Side-chain preferences of a nanobody modelled against an iron-sulfur cluster assembly accessory protein

The target, an iron-sulfur cluster assembly accessory protein from Nitrospiraceae, had the sequence: MDSTETTVTPVITLSEAAAKEVKRLINVQGITEGGLRIGVKGGGCSGLSYTVNFDEKISQYDSVFEIDGIKVIVDAKSAIYLQGTQLDFSKDLTGGAFRFVNPNAQKTCGCGESFSA

The starting binder, a nanobody (VHH), had the sequence: QVQLVESGGGLVQAGGSLRLSCAASGFTYPIKGTWWYRQAPGKEREWVAAIISIDDETWYADSVKGRFTISRDNAKNTVYLQMNSLKPEDTAVYYCNVLSKARPYYHGFYWGQGTQVTVSA

The site comprised the target's N-terminal loop around T6 to V11, a loop and strand from Q60 to E66, and a helical stretch from A76 to Y81 followed by Q83. The binder's CDR3 lay along the N-terminal loop and the strand, while CDR2 and nearby residues covered the helix. Numbering is sequential along each chain and follows no antibody scheme. All structures and binding effects were computational predictions, with none measured experimentally. Each variant was built from, and compared with, the best design so far, termed the parent.

The first variant, Y106->K + F109->V, replaced two aromatic residues in CDR3. Y106 had rested on target V64, F65 and E66, while F109 had packed against target P10, V11, F65 and Q83 and shared a backbone hydrogen bond with T9. Computed binding went down sharply, and no reliable pose emerged. Removing both rings probably stripped too much nonpolar surface from the loop.

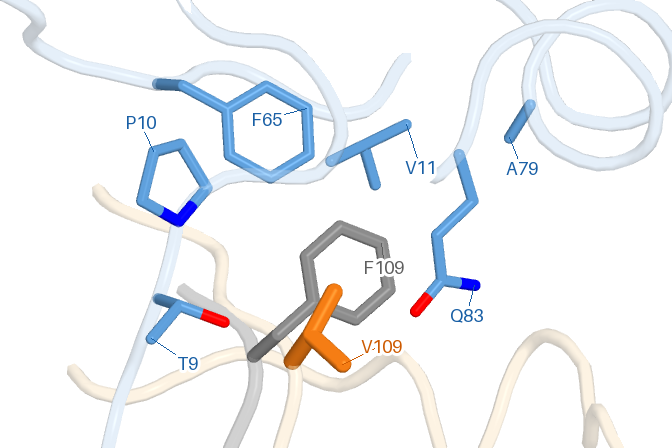
Binder mutation F109->V beside target P10, V11, F65 and Q83, with the old side chain in gray, the new one in orange and target residues in blue. Only one of the repeated predictions is pictured each time, with dashes for its possible hydrogen bonds; the text goes by what most predictions agree on, which may be fewer bonds.

In I52->L + F109->G, an isoleucine touching target A76 and I80 was exchanged for its isomer, and the ring beside target P10 and F65 was removed. The variant ranked far worse and could not be placed with confidence. Glycine may have left a cavity and loosened CDR3, although the two mutations were not separated.

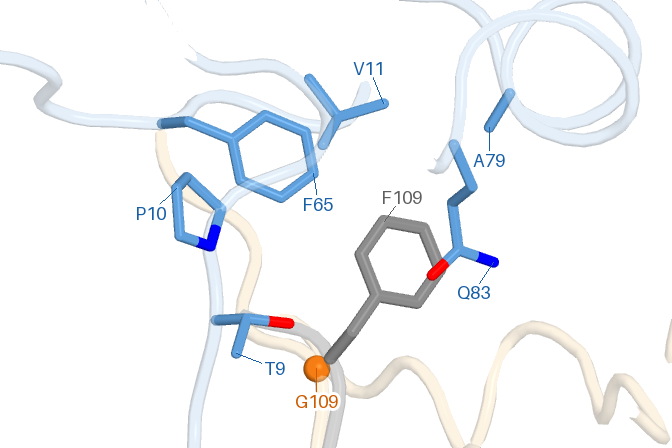
F109->G, superimposed on the parent's pose, near target P10, V11, F65 and Q83.

I54->M + Y105->I altered a CDR2 residue that lay against target Y61 and a CDR3 residue that only grazed target V64. The pair was predicted to be beneficial, and this variant became the parent. M54 still met Y61, and I105 remained peripheral. Flexible methionine might have fitted the tyrosine ring better, but the unchanged contacts did not explain the gain.

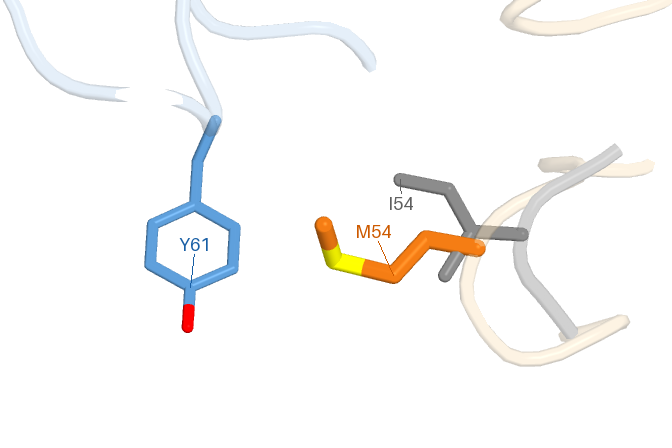
I54->M next to target Y61.

M54->I + F109->L reverted the methionine on target Y61 and put an aliphatic side chain in place of the ring touching target P10, V11, F65 and Q83. Computed binding went down. I54 retained Y61, and L109 kept V11, Q83 and the backbone bond, but no longer reached P10 or F65. Binder L99 also lost target S63. Poorer filling by leucine was a plausible cause, though the reversion may have contributed.

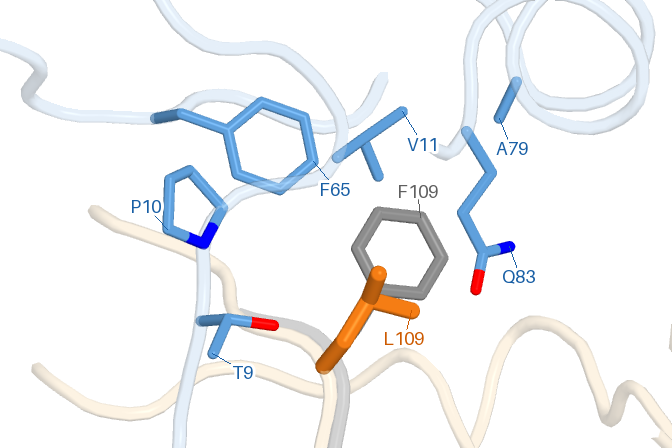
F109->L among target P10, V11, F65 and Q83.

A50->V + F109->N enlarged an alanine facing target I80 and introduced an amide where the ring had met target P10, V11 and F65. The combination was predicted to be strongly deleterious. N109 added hydrogen bonds to target Q83 and the T9 backbone but gave up the ring's packing. V50 made little contact with I80, binder W35 lost target A79 and I80, and binder Y37 lost its hydrogen bond to Q83. The new polar bonds apparently could not repay these losses.

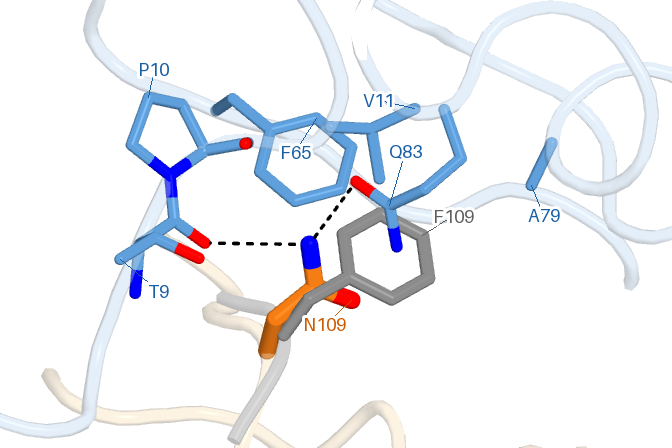
F109->N with target T9, P10, V11, F65 and Q83.

H107->Y + F109->L changed two residues that both touched target F65. H107 had also packed against target S63 and bonded to the V64 backbone through both its main chain and its side chain. This variant ranked far worse than the parent. Tyrosine preserved the packing and main-chain bond but not the side-chain bond, and L109 again missed P10 and F65. Histidine's ring nitrogen may have offered a bonding geometry that the longer tyrosine could not reproduce.

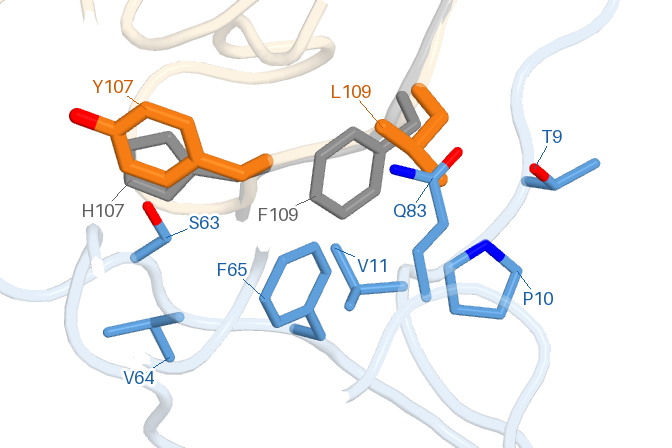
H107->Y + F109->L alongside target P10, V11, S63, V64 and F65.

I52->L + A102->V revisited the isoleucine on target A76 and I80, together with an alanine in marginal contact with target V8. These mutations were expected to enhance affinity, and both were carried forward in the new parent. L52 packed against A76 and K77, while V102 stayed marginal. A better fit along the helix was possible, although neither mutation could be credited alone. The result also pointed to glycine as the likelier liability in I52->L + F109->G.

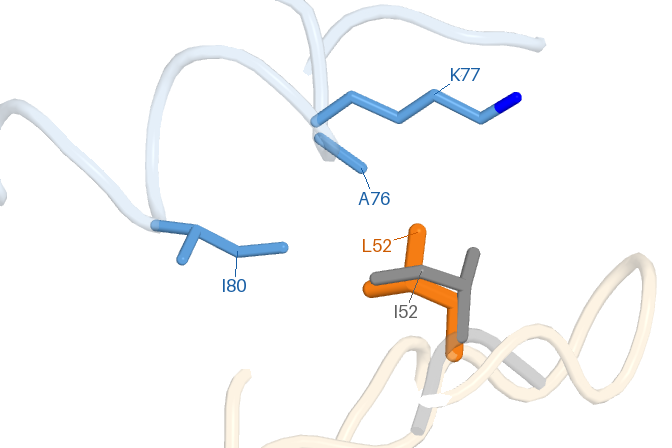
I52->L beside target A76, K77 and I80.

K32->R + F109->I replaced a CDR1 lysine that bonded to the backbone of target Q60 and D62, along with the ring on target P10 and F65. The net effect was predicted to be neutral, and the parent was retained. R32 kept both bonds and added one to target S63, whereas I109 lost P10 and F65. Arginine may have offset a packing loss, or isoleucine may itself have been a tolerable substitute.

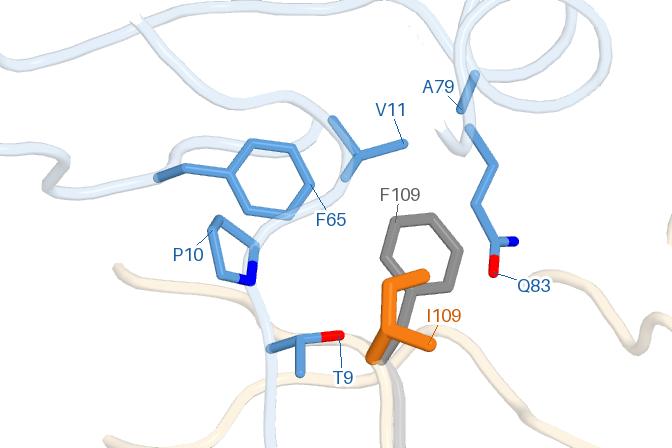
F109->I near target P10, V11, F65 and Q83.

E57->R + Y106->R introduced two positive side chains. E57 had formed a salt bridge with target K77, and in this parent Y106 covered target V64, F65, E66 and K71. Computed binding fell steeply. R57 placed a like charge close to K77, and although R106 paired with E66, it lost the tyrosine's other contacts while binder R103 lost its own bridge to E66. The variant thus seemed to incur repulsion and lose packing, with one arginine merely displacing another.

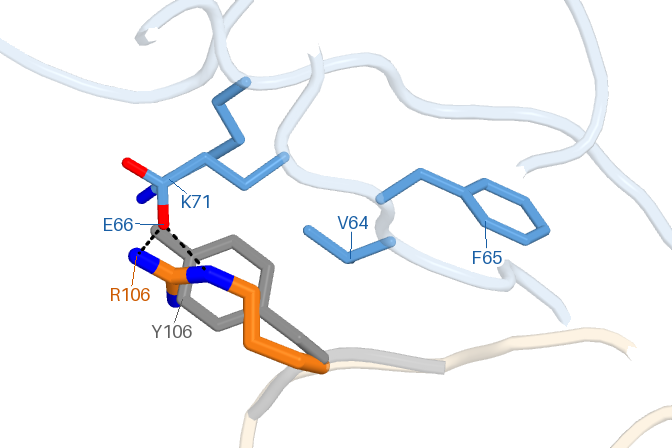
Y106->R with target V64, F65, E66 and K71.

T34->I + F109->L combined a CDR1 position lacking any persistent target contact with the ring that touched target P10, V11, F65 and Q83. The variant was expected to reduce affinity. I34 found no steady partner, and L109 packed only against V11 and Q83. Since M54 was retained here, the case against leucine grew stronger, though an indirect effect of I34 remained possible.

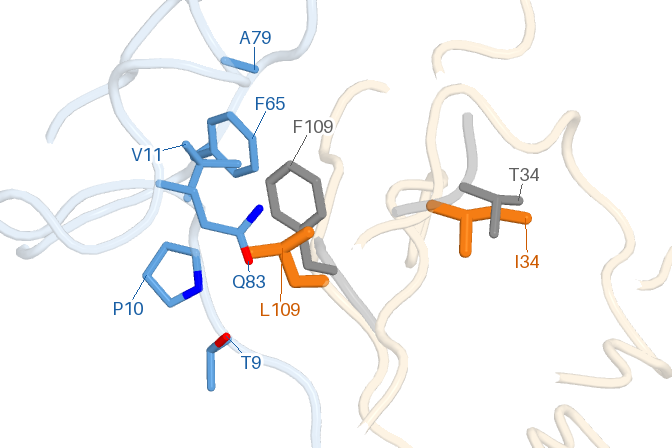
T34->I + F109->L shown with target P10, V11, F65 and Q83.

D55->K + F109->P reversed a charge at the fringe of target K77 and placed proline where the main chain had bonded to target T9. It ranked far worse, and the model gave no dependable binding mode. Proline lacks an amide hydrogen and restricts the backbone, so it may have disrupted pairing with the N-terminal loop. K55 may also have been repelled by K77.

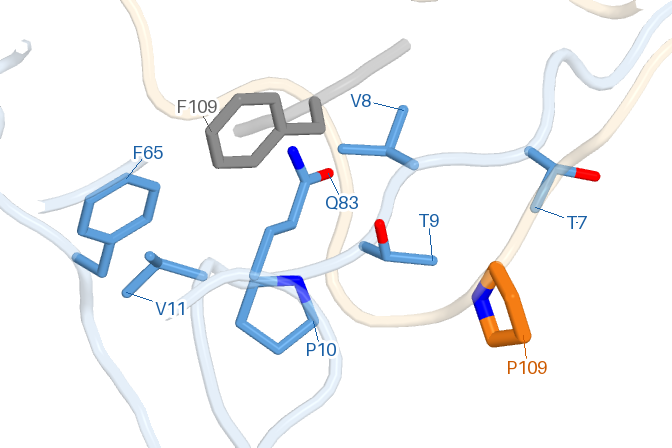
F109->P, overlaid on the parent's pose, near target T7, V8, T9, P10 and V11.

L52->N + I105->V made the residue on target A76 and K77 polar and shortened one that skimmed target V64. Computed binding declined. N52 retained only a slight contact with A76, and V105 was as peripheral as its predecessor. The likely cost was lost hydrophobic packing against the alanine and the aliphatic stem of the lysine.

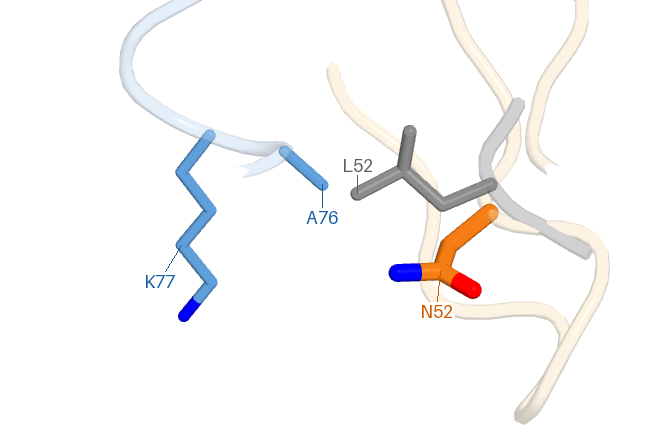
L52->N next to target A76 and K77.

W35->Y + G108->A reduced the aromatic residue on target I80 and added a methyl group to a glycine lightly touching target V8, T9 and F65. Computed binding was essentially unchanged, so neither mutation was kept. Y35 still covered I80, and A108 gained no substantial contact. Binder Y37 gained a bond to the I80 backbone, while a few contacts elsewhere lapsed. A smaller ring appeared adequate, at least in this pairing.

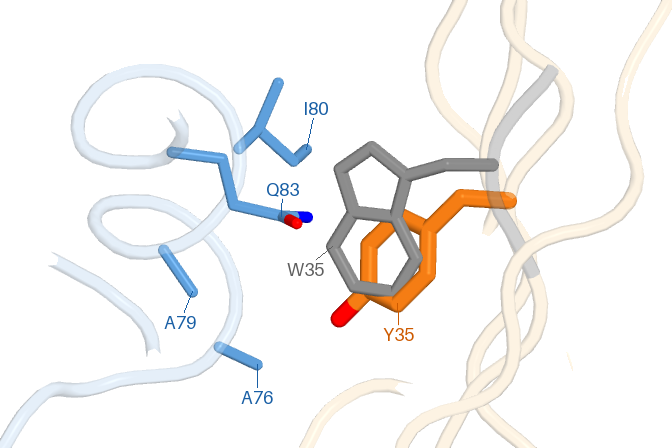
W35->Y beside target A76, A79, I80 and Q83.

Y106->K + F109->I removed the tyrosine spanning target V64 to E66 and K71, as well as the phenylalanine on target P10 and F65. This was predicted to be deleterious. K106 only brushed V64 and E66, I109 packed against target V11 and Q83, and binder R103 lost its bridge to E66. Because I109 had also appeared in a neutral variant, loss of the tyrosine was a likely contributor, although R32 was absent here.

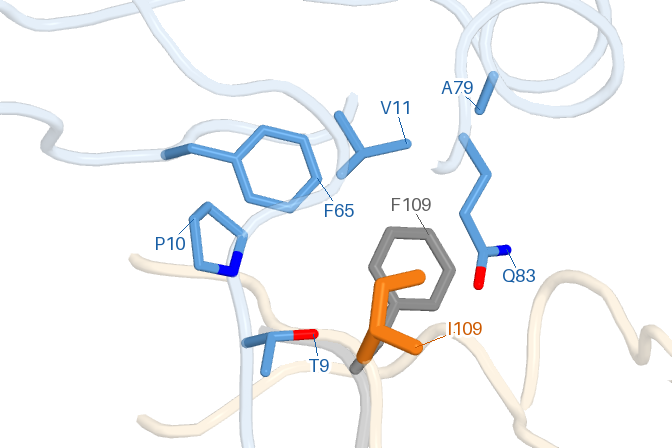
F109->I with target T9, P10, V11, F65 and Q83.

F109->K + Y110->L changed adjacent rings, the first contacting target P10, V11, F65 and Q83 and the second target T6 and V8. A large reduction in affinity was predicted, and the pose was too uncertain to assign contacts. Burying lysine in a mostly nonpolar patch was probably costly, and leucine may have covered the N-terminal loop less well than tyrosine.

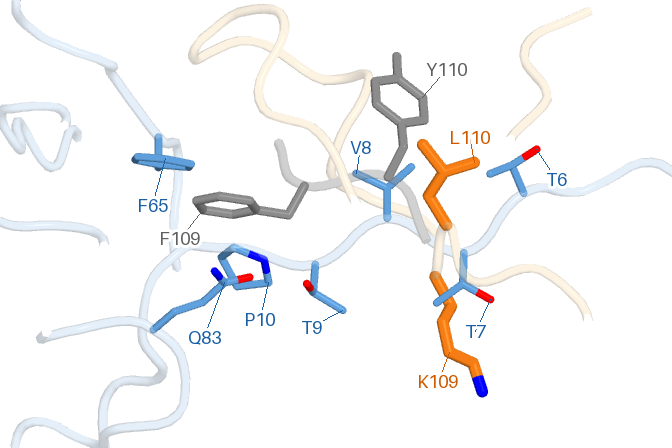
F109->K + Y110->L, superimposed on the parent's pose, near target T6, V8, P10 and F65.

A50->V + F109->V placed valine at both the alanine facing target I80 and the phenylalanine reaching target P10 and F65. The variant ranked worse. V50 maintained contact with I80, while V109 kept the backbone bond and target V11 and Q83 but fell short of P10 and F65. Binder Y37 lost its bond to Q83. The decline was milder than for A50->V + F109->N, suggesting a preference for nonpolar residues at position 109, although the parents differed.

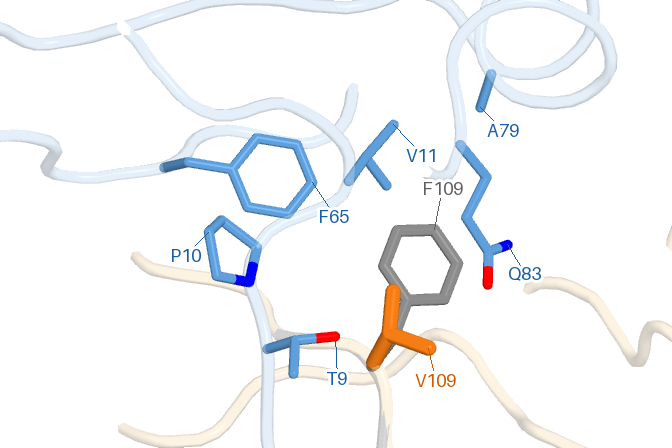
F109->V among target P10, V11, F65 and Q83.

The best design overall carried I52->L + I54->M + A102->V + Y105->I. It ranked far better than the starting nanobody, and its interface was predicted with moderate confidence.

Its sequence was: QVQLVESGGGLVQAGGSLRLSCAASGFTYPIKGTWWYRQAPGKEREWVAAILSMDDETWYADSVKGRFTISRDNAKNTVYLQMNSLKPEDTAVYYCNVLSKVRPIYHGFYWGQGTQVTVSA

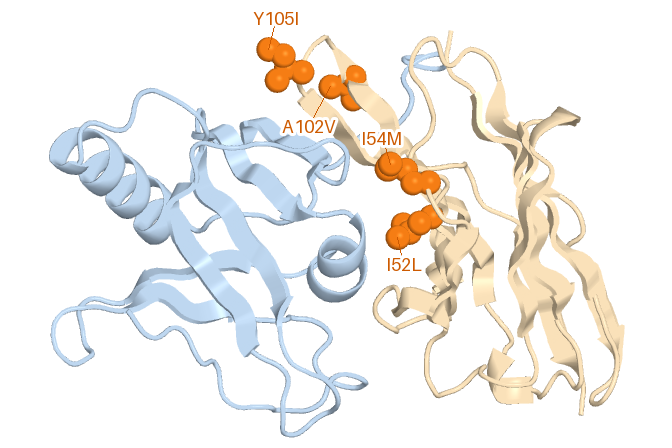
The whole final complex, with the target in pale blue, the binder in pale orange and side chains that differ from the start as orange spheres.

Taken together, the predictions favored a CDR3 that combined aromatic packing with main-chain pairing, in which binder H107, F109 and the adjoining W111 bonded to target V64, T9 and T7, respectively. At binder position 109, only phenylalanine was seen to pack against target P10 and F65. Every variant replacing it ranked lower except the one pairing isoleucine with R32, although each carried a second mutation. Along the target strand, the favored binder residues were tyrosine at 106 and histidine at 107, with R103 left to pair with target E66.

Around the helix, the predictions favored nonpolar binder L52 against target A76 and K77, acidic E57 opposite K77, and an aromatic residue at 35 over target I80, with binder M54 on nearby target Y61. The contributions of binder V102 and I105 remained unresolved. The changes to avoid, as far as paired mutations could show, were glycine, proline or a polar or charged residue at binder position 109, a polar residue at 52, and positive charge at 55, 57 or 106.